# Fitting a nanobody to a CipC-like protein

The target is the CipC-like antibiotic response protein from Cytospora, or possibly one domain of it, and the binder is a 123-residue nanobody. All structures and binding outcomes here come from computation, and none has been measured.

Target sequence: MVFGFGESKDARDQVYDGQPHEGHTSHELIGSAAGFEAVRLWEKKQREEGKPVEHSTAKELIAAAAGFEVDKLIETKGLDFVDREKAKHQAKRQAEELYNQQYGEREQFHPDHEGPREFQGY

Starting design: QVQLVESGGGLAQAGGSLRLSCAASGRTSSIFGMAWFRQPPGKEREFVAAGKWRGDSTYYADSVKGRFTISRDNAKNTVYLQMNSLKPEDTAVYYCAAFVRISSTSDILNNYWGQGTQVTVSS

Predicted starting complex, target first:
Amino acid sequence: MVFGFGESKDARDQVYDGQPHEGHTSHELIGSAAGFEAVRLWEKKQREEGKPVEHSTAKELIAAAAGFEVDKLIETKGLDFVDREKAKHQAKRQAEELYNQQYGEREQFHPDHEGPREFQGY
Amino acid sequence: QVQLVESGGGLAQAGGSLRLSCAASGRTSSIFGMAWFRQPPGKEREFVAAGKWRGDSTYYADSVKGRFTISRDNAKNTVYLQMNSLKPEDTAVYYCAAFVRISSTSDILNNYWGQGTQVTVSS
């Protein structure tokens, strides 16, 4: 299951700003939150310092970052009960889908291209 | 602010082994994780393996699972890719990338690539 920007933003805010509990936390929720955050952080950096990036390179980097973001969440929020491998798989899928939704019709990622409204406010 | 230098590439026979190294220098305390990518001739860059700089979390592309192992020596600021059971399709330029923390909120971004090292596997 892969969310759009609004739903994945909600997942991100629930997980990062809340206190996840075993009865309300799944690998899909953690993965979707991590995926959103990975894209948000990646493009923030690219807009500050970056150059145009081919889609395949951008997506592979973002997918790797999403996996690391899951690790961070599990470690910092005490989520050892979450299936780490499934969460990472979900995070990579979620991140790639969000990237494609925003930038997939373009020739490549460019720091000057308009970003998602949902990334504002952080 | 982080510099990455790959080494260990070269010519190998099918079924053989190579070990790649990626030495990091500069602000290495900011590194959260390292990854290996490769670019086969005439193809786009693709993910190979990733590992946390601290801790034991690793992740591999399906095409290399069971054959390649990522590891690290934090005292030397170096990550390794042990490549066993090499196949001709493993021929590529291999790149390492560093994923660094940018802020006190533990943001993780990719900012740094190495120059690449050529691996050629003959039939």

Residues are numbered sequentially along each chain, without an antibody numbering scheme.

The starting nanobody sits against a helical surface. Its F32 (CDR1), A50 and K52 (CDR2), and F99 and I108 (CDR3) gather around target F68. Binder F99 also covers target L61, A64 and A65, while binder L109 lies against target L41, W42 and K45. CDR2 supplies polar links: K52 forms a salt bridge with target E75, and S57 hydrogen-bonds to target D71 and K88. From the framework, F37, E44 and W113 meet the stretch around target S56, E60 and L61.

## Round 1: Y59D/F99V

Y59D/F99V is predicted to weaken binding relative to the start. In CDR2, Y59 rests against target E85 and K92, while F99 in CDR3 covers the hydrophobic patch around target F68. The variant cannot be placed reliably. Valine may be too small for that patch, and aspartate may be repelled by target E85, but the two effects cannot be separated.

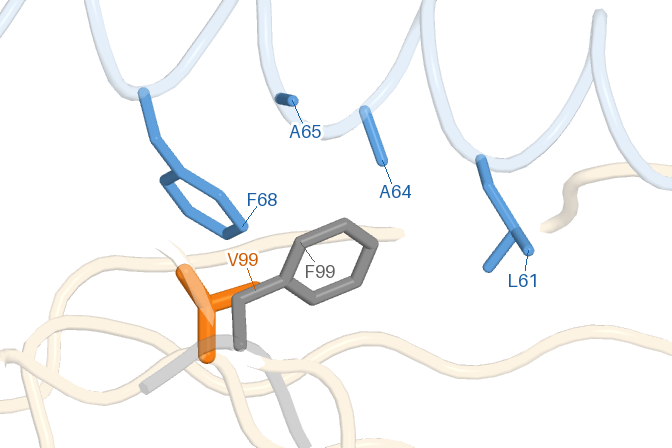
F99V beside target L61, A64, A65 and F68, with the old side chain gray, the new one orange and target residues blue. Throughout, dashed lines are the polar contacts of just the one model drawn; a bond that most other predictions lack is treated as absent in the text.

## Round 2: G33P

With G33P, predicted affinity falls. This CDR1 glycine only grazes target F68, and the proline variant has no dependable placement. So little contact explains little, though proline may restrict a backbone that needs glycine's freedom.

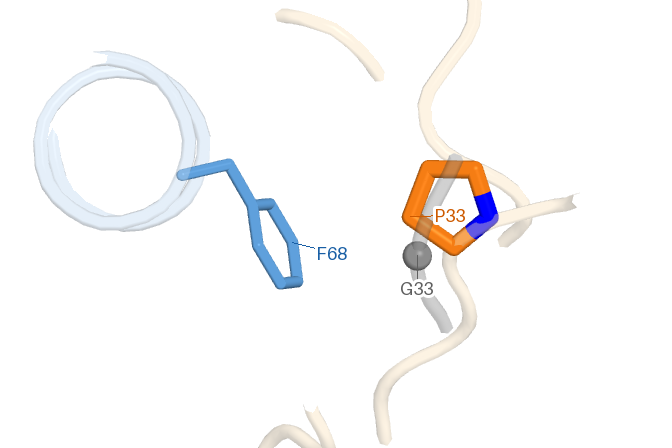
G33P near target F68, with the variant laid onto the earlier design's pose.

## Round 3: F99Y/T105I/D107T

The predicted effect of F99Y/T105I/D107T is negative. All three lie in CDR3: F99 covers the hydrophobic patch, T105 brushes target K72, and D107 touches target L41 near the like-charged target E37. Although that potential repulsion is removed, no clear binding arrangement emerges. Burying tyrosine's hydroxyl could be costly, but either threonine change could also be responsible.

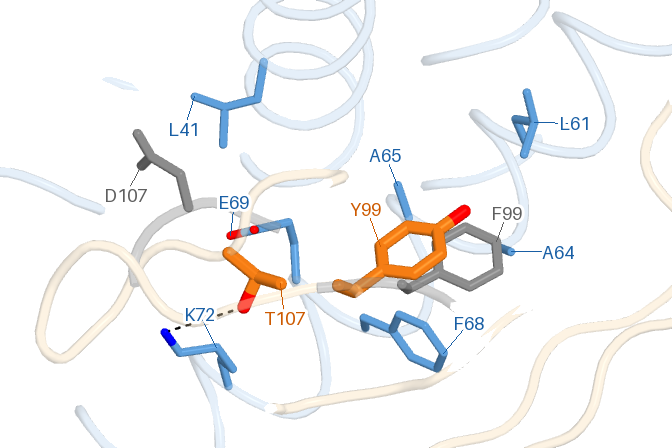
F99Y and D107T with target L41, L61, A64, A65, F68, E69 and K72.

## Round 4: S106Y/L109G

S106Y/L109G is predicted to be damaging. In CDR3, S106 hydrogen-bonds through its backbone to target K72, and L109 leans on target L41, W42 and K45. The variant's position is uncertain. Glycine gives up a hydrophobic side chain and loosens the loop, while tyrosine adds bulk, and either might unsettle the fit.

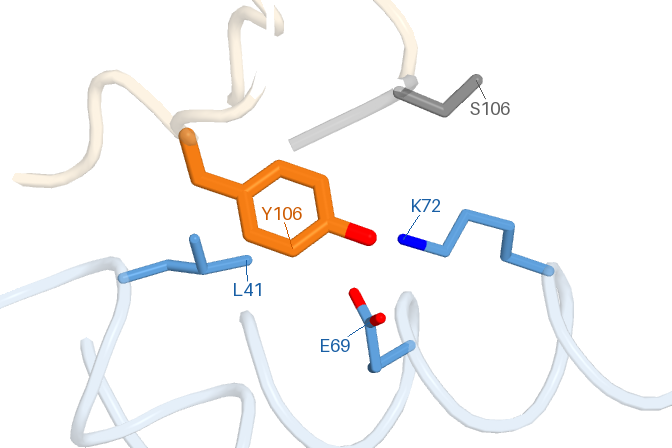
S106Y near target L41, E69 and K72, superimposed on the earlier design's pose.

## Round 5: S57Q

The S57Q variant is predicted to bind more weakly. The CDR2 serine hydrogen-bonds to target D71 and K88, whereas the glutamine variant finds no convincing fit. Glutamine can make hydrogen bonds too, so its longer reach probably puts the polar group in the wrong place.

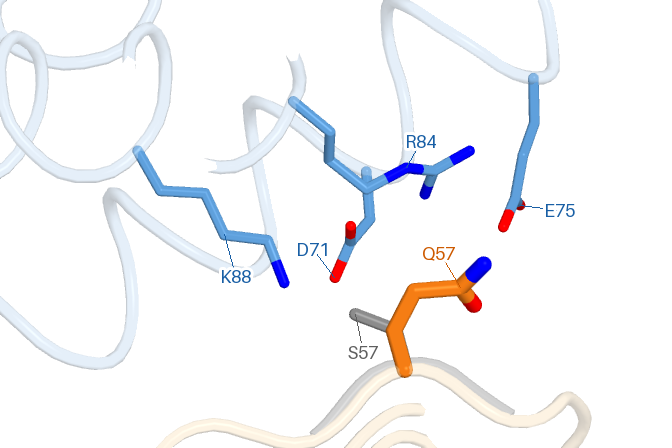
S57Q modelled on the earlier design's pose, with target D71, E75, R84 and K88.

## Round 6: S57K

S57K lowers predicted affinity. The serine's bonds to target D71 and K88 again give way to an unresolved complex. Lysine could in principle pair with the aspartate, but it is long and would bring positive charge near the target's lysine. A small hydroxyl seems better suited to serving both neighbors.

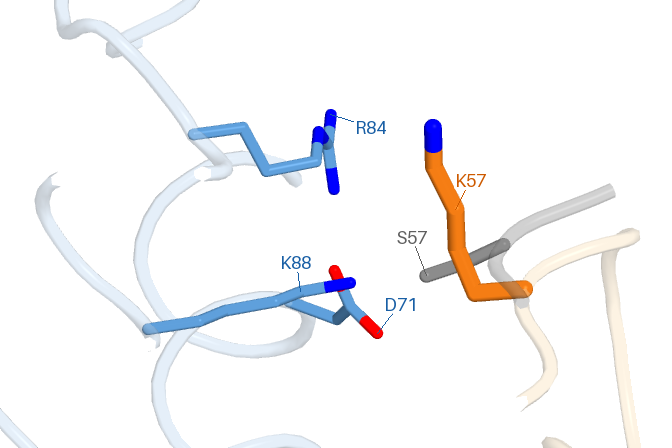
S57K with target D71, R84 and K88.

## Round 7: K52R/Y59N

K52R/Y59N is predicted to strengthen binding. In CDR2, arginine keeps lysine's salt bridge to target E75 and its contact with target D71, though not with target F68. Asparagine only skims target K92, where tyrosine lay against both E85 and K92. The thinner contacts do not explain the gain, and neither mutation can be credited alone. Both are carried forward into the best design so far.

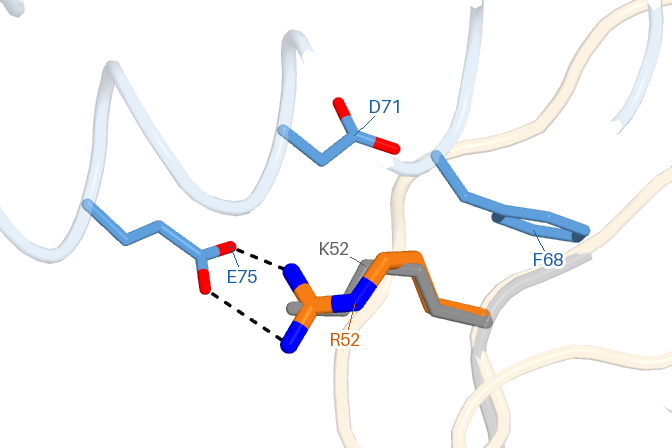
K52R with target F68, D71 and E75.

## Round 8: N59L

Predicted affinity falls sharply with N59L. Binder N59 has only a glancing contact with target K92, yet the leucine variant cannot be positioned with any certainty. That small contact does not account for so large a loss, and the result applies only to this sequence background.

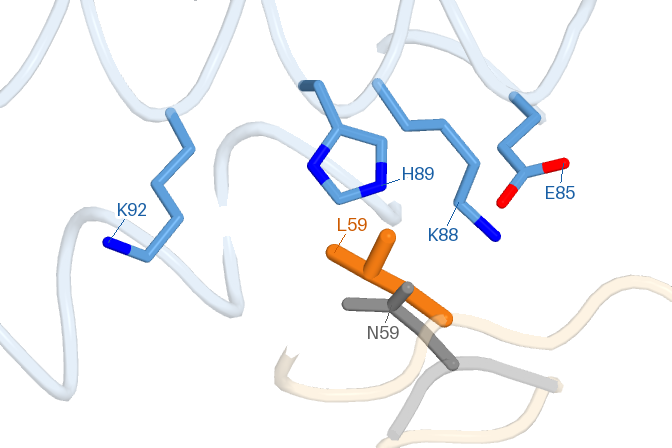
N59L with target E85, K88, H89 and K92.

## Round 9: R52S

R52S is predicted to be severely damaging. Binder R52 lies along target D71 and forms a salt bridge with target E75; with serine, no trustworthy complex appears. Serine has neither the reach nor the charge, which suggests that this acidic spot needs a long, positive partner.

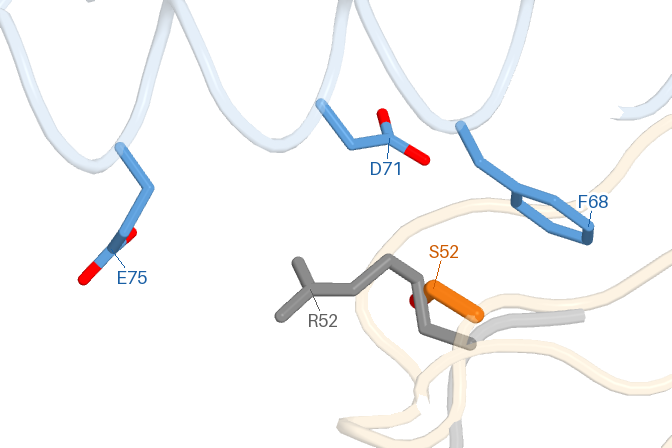
R52S with target F68, D71 and E75.

## Round 10: G33M/M34F

The G33M/M34F variant is predicted to bind much more weakly. Both original CDR1 residues sit at the fringe of target F68, and the variant's placement is unclear. Position 34 usually points into a nanobody's core, so the added bulk may disturb the binder itself as well as crowd the interface.

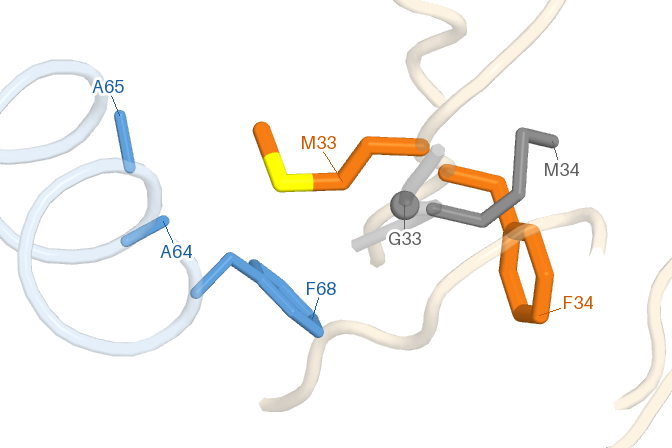
G33M and M34F near target A64, A65 and F68.

## Round 11: S106A/N110D

S106A/N110D is predicted to be tolerated, with essentially no change. In this background, neither serine nor alanine at CDR3 position 106 holds a steady target contact. At 110, aspartate turns a hydrogen bond with target K45 into a salt bridge but sits near the negative target E49, so attraction and repulsion may cancel.

Elsewhere, binder N59 meets target K88 and binder K65 pairs with target E85, while binder E44 leaves target S56. The round 7 design remains the best so far.

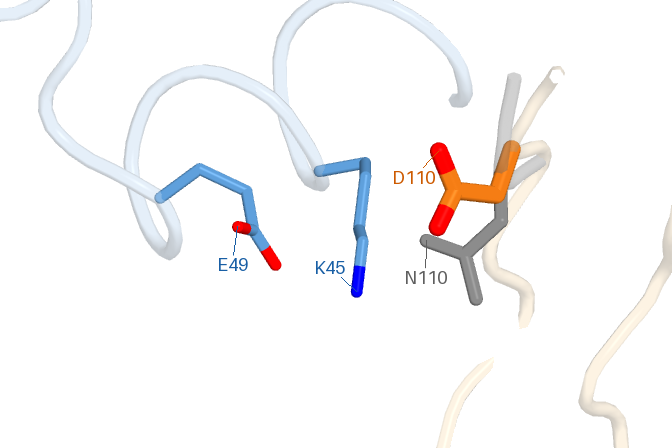
N110D with target K45 and E49.

## Round 12: L109F

For L109F, the predicted effect is positive. This CDR3 leucine touches target L41 and W42, while phenylalanine rests against target K45. A broad ring can lie along the hydrocarbon part of a lysine, and it may also help the loop settle. Binder N59 gains a hydrogen bond to target K92, although binder D107 approaches the like-charged target E37. The mechanism is uncertain, but this single mutation earns the credit and is kept.

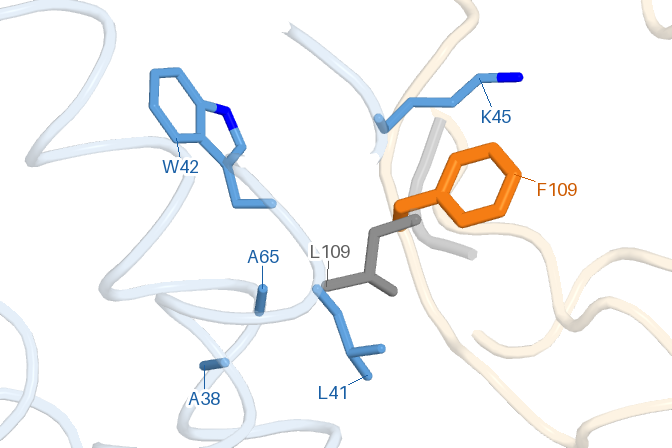
L109F with target A38, L41, W42, K45 and A65.

## Round 13: F32M/R52P/F109L

F32M/R52P/F109L is predicted to weaken binding. Methionine at binder position 32 keeps target F68 and K72 but loses D71. Proline at 52 retains only target D71, giving up F68 and the E75 salt bridge, which binder R54 takes over. Leucine at 109 moves from target K45 to L41, undoing the previous round's mutation.

Binder S57 also loses its hydrogen bond to target D71, and binder E44 its contact with target S56. Several losses probably add up.

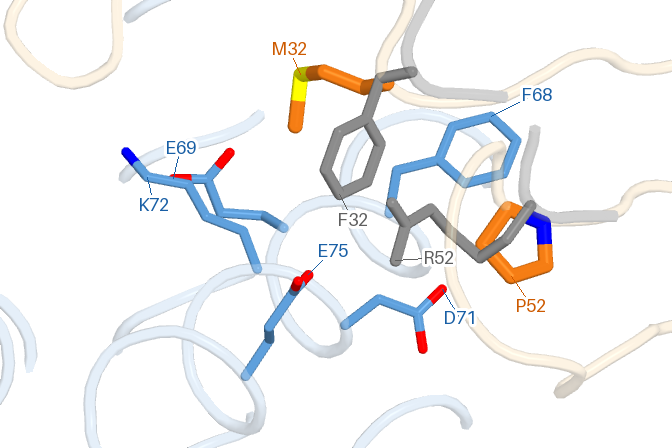
F32M and R52P with target F68, E69, D71, K72 and E75.

## Round 14: F32K/S57A

F32K/S57A brings a steep fall in predicted affinity. Binder F32 lies against target F68, D71 and K72, but lysine holds no lasting contact. Alanine at 57 lacks the hydroxyl that bonds to target D71 and K88, and merely brushes target F68, D71 and E75.

The nanobody shifts: its R52 loses target D71 and E75, and its F99 loses target A65. Removing an aromatic contact and a polar anchor together seems to dislodge their neighbors.

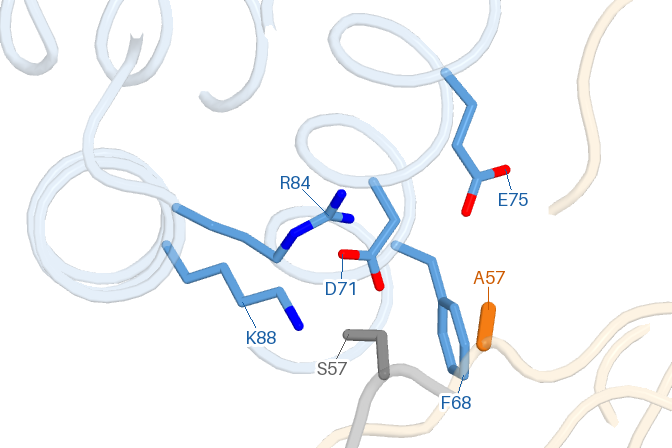
S57A with target F68, D71, E75, R84 and K88.

## Round 15: N59L/N111Q

N59L/N111Q is predicted to be advantageous. Leucine in CDR2 trades a hydrogen bond with target K92 for contact with target K88 and H89, where it can lie along the lysine's nonpolar stem. In CDR3, position 111 moves from target K45 to L61, and framework F47 gains contact with target K92.

N59L alone was predicted to be very damaging in round 8, but it now accompanies F109 and Q111. Its effect may depend on them, or Q111 may outweigh its cost. Both mutations are retained.

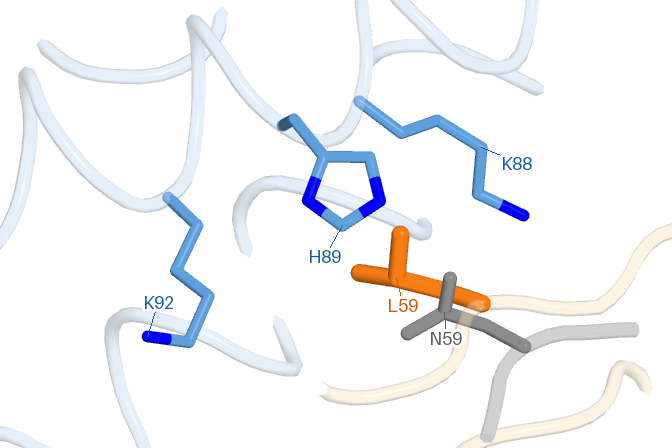
N59L with target K88, H89 and K92.

## Round 16: S57T/F99D/I102V

The predicted effect of S57T/F99D/I102V is strongly negative. It alters three contacts: binder S57 with target D71 and K88, binder F99 with the hydrophobic patch, and I102 in CDR3 with target K45. No reliable arrangement remains. A charged aspartate against nonpolar side chains is the likeliest culprit, though the two subtler mutations are not cleared.

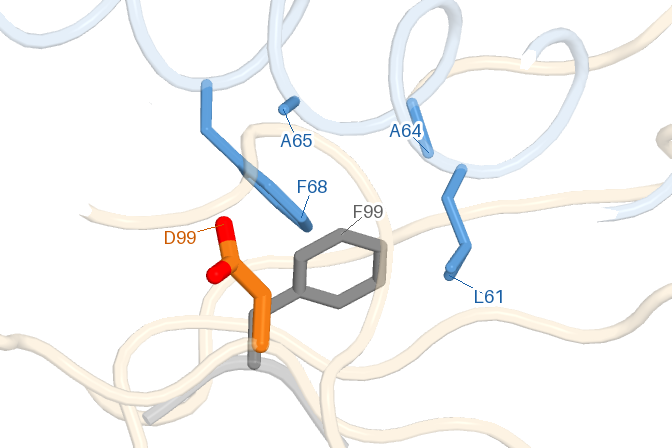
F99D overlaid on the earlier design's pose, with target L61, A64, A65 and F68.

## Round 17: S57Y/F109I

S57Y/F109I is predicted to weaken binding greatly. In the best design so far, F109 rests on target L41, W42 and A65, and S57 still bonds to target D71 and K88. The variant has no well-defined position. Tyrosine is probably too large for the serine's site, and branched isoleucine may cover less surface than the ring it replaces.

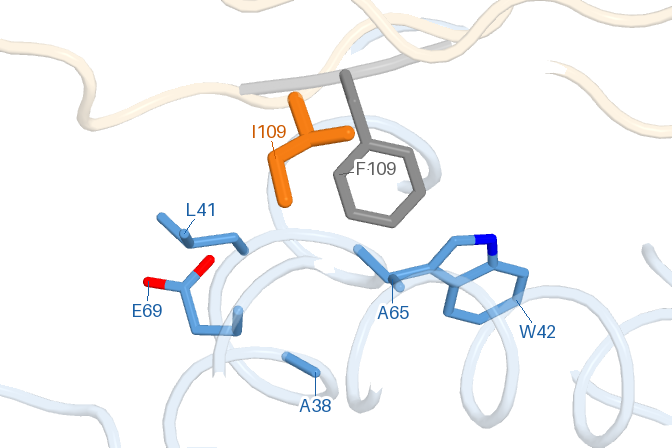
F109I with target A38, L41, W42, A65 and E69.

## Round 18: R52K/R54N/S104P

With R52K/R54N/S104P, predicted affinity rises. Lysine at binder position 52 keeps target D71 and the E75 salt bridge, loses target F68, and avoids arginine's close approach to the positive target R84. Positions 54 in CDR2 and 104 in CDR3 make no steady target contact before or after, and binder I102 loses target K45.

Reduced repulsion or a proline-stiffened loop could explain the gain, but neither is isolated. All three mutations are carried forward.

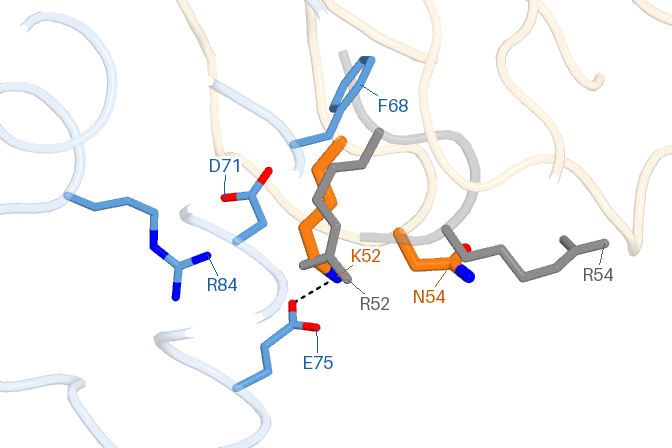
R52K and R54N with target F68, D71, E75 and R84.

## The final design

The round 18 design is the best overall. It is predicted to bind far more tightly than the start, and its interface is modelled with confidence. It carries R54N/Y59L/S104P/L109F/N111Q, with position 52 back at its original lysine.

Final sequence: QVQLVESGGGLAQAGGSLRLSCAASGRTSSIFGMAWFRQPPGKEREFVAAGKWNGDSTLYADSVKGRFTISRDNAKNTVYLQMNSLKPEDTAVYYCAAFVRISPTSDIFNQYWGQGTQVTVSS

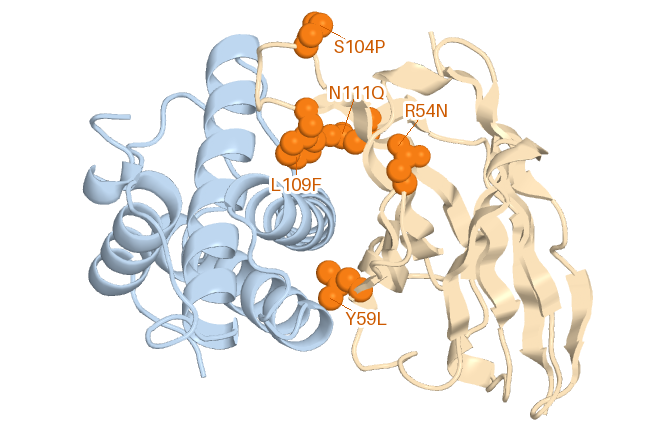
The whole final complex, with the target pale blue, the binder pale orange and side chains that differ from the start as orange spheres.

## What this target wants from a binder

The predictions favor hydrophobic cover over target L61, A64 and F68. Binder F99 spans all three, supported by F32 and A50 at target F68, and by Q111 and W113 at target L61. Every variant replacing F32 or F99 fares worse, though always with other mutations present. At binder position 109, phenylalanine is favored over leucine and finishes against target W42 and A65.

Beside this patch, the predictions favor precise polar partners: a small serine at binder position 57 for target D71 and K88, and lysine or arginine at 52 for target E75. Leucine at binder position 59 can lie against target K88 and K92, but its fit appears to depend on context. Around the rim, the final model pairs binder R45 with target E60, binder K65 with target E85, and binder D107 with target K72.

The predictions argue against longer side chains at binder position 57, loss of positive charge at 52, proline at 33 and extra bulk across 33 and 34. They also suggest keeping charge off the hydrophobic patch and checking whether a new salt bridge brings a like charge close by.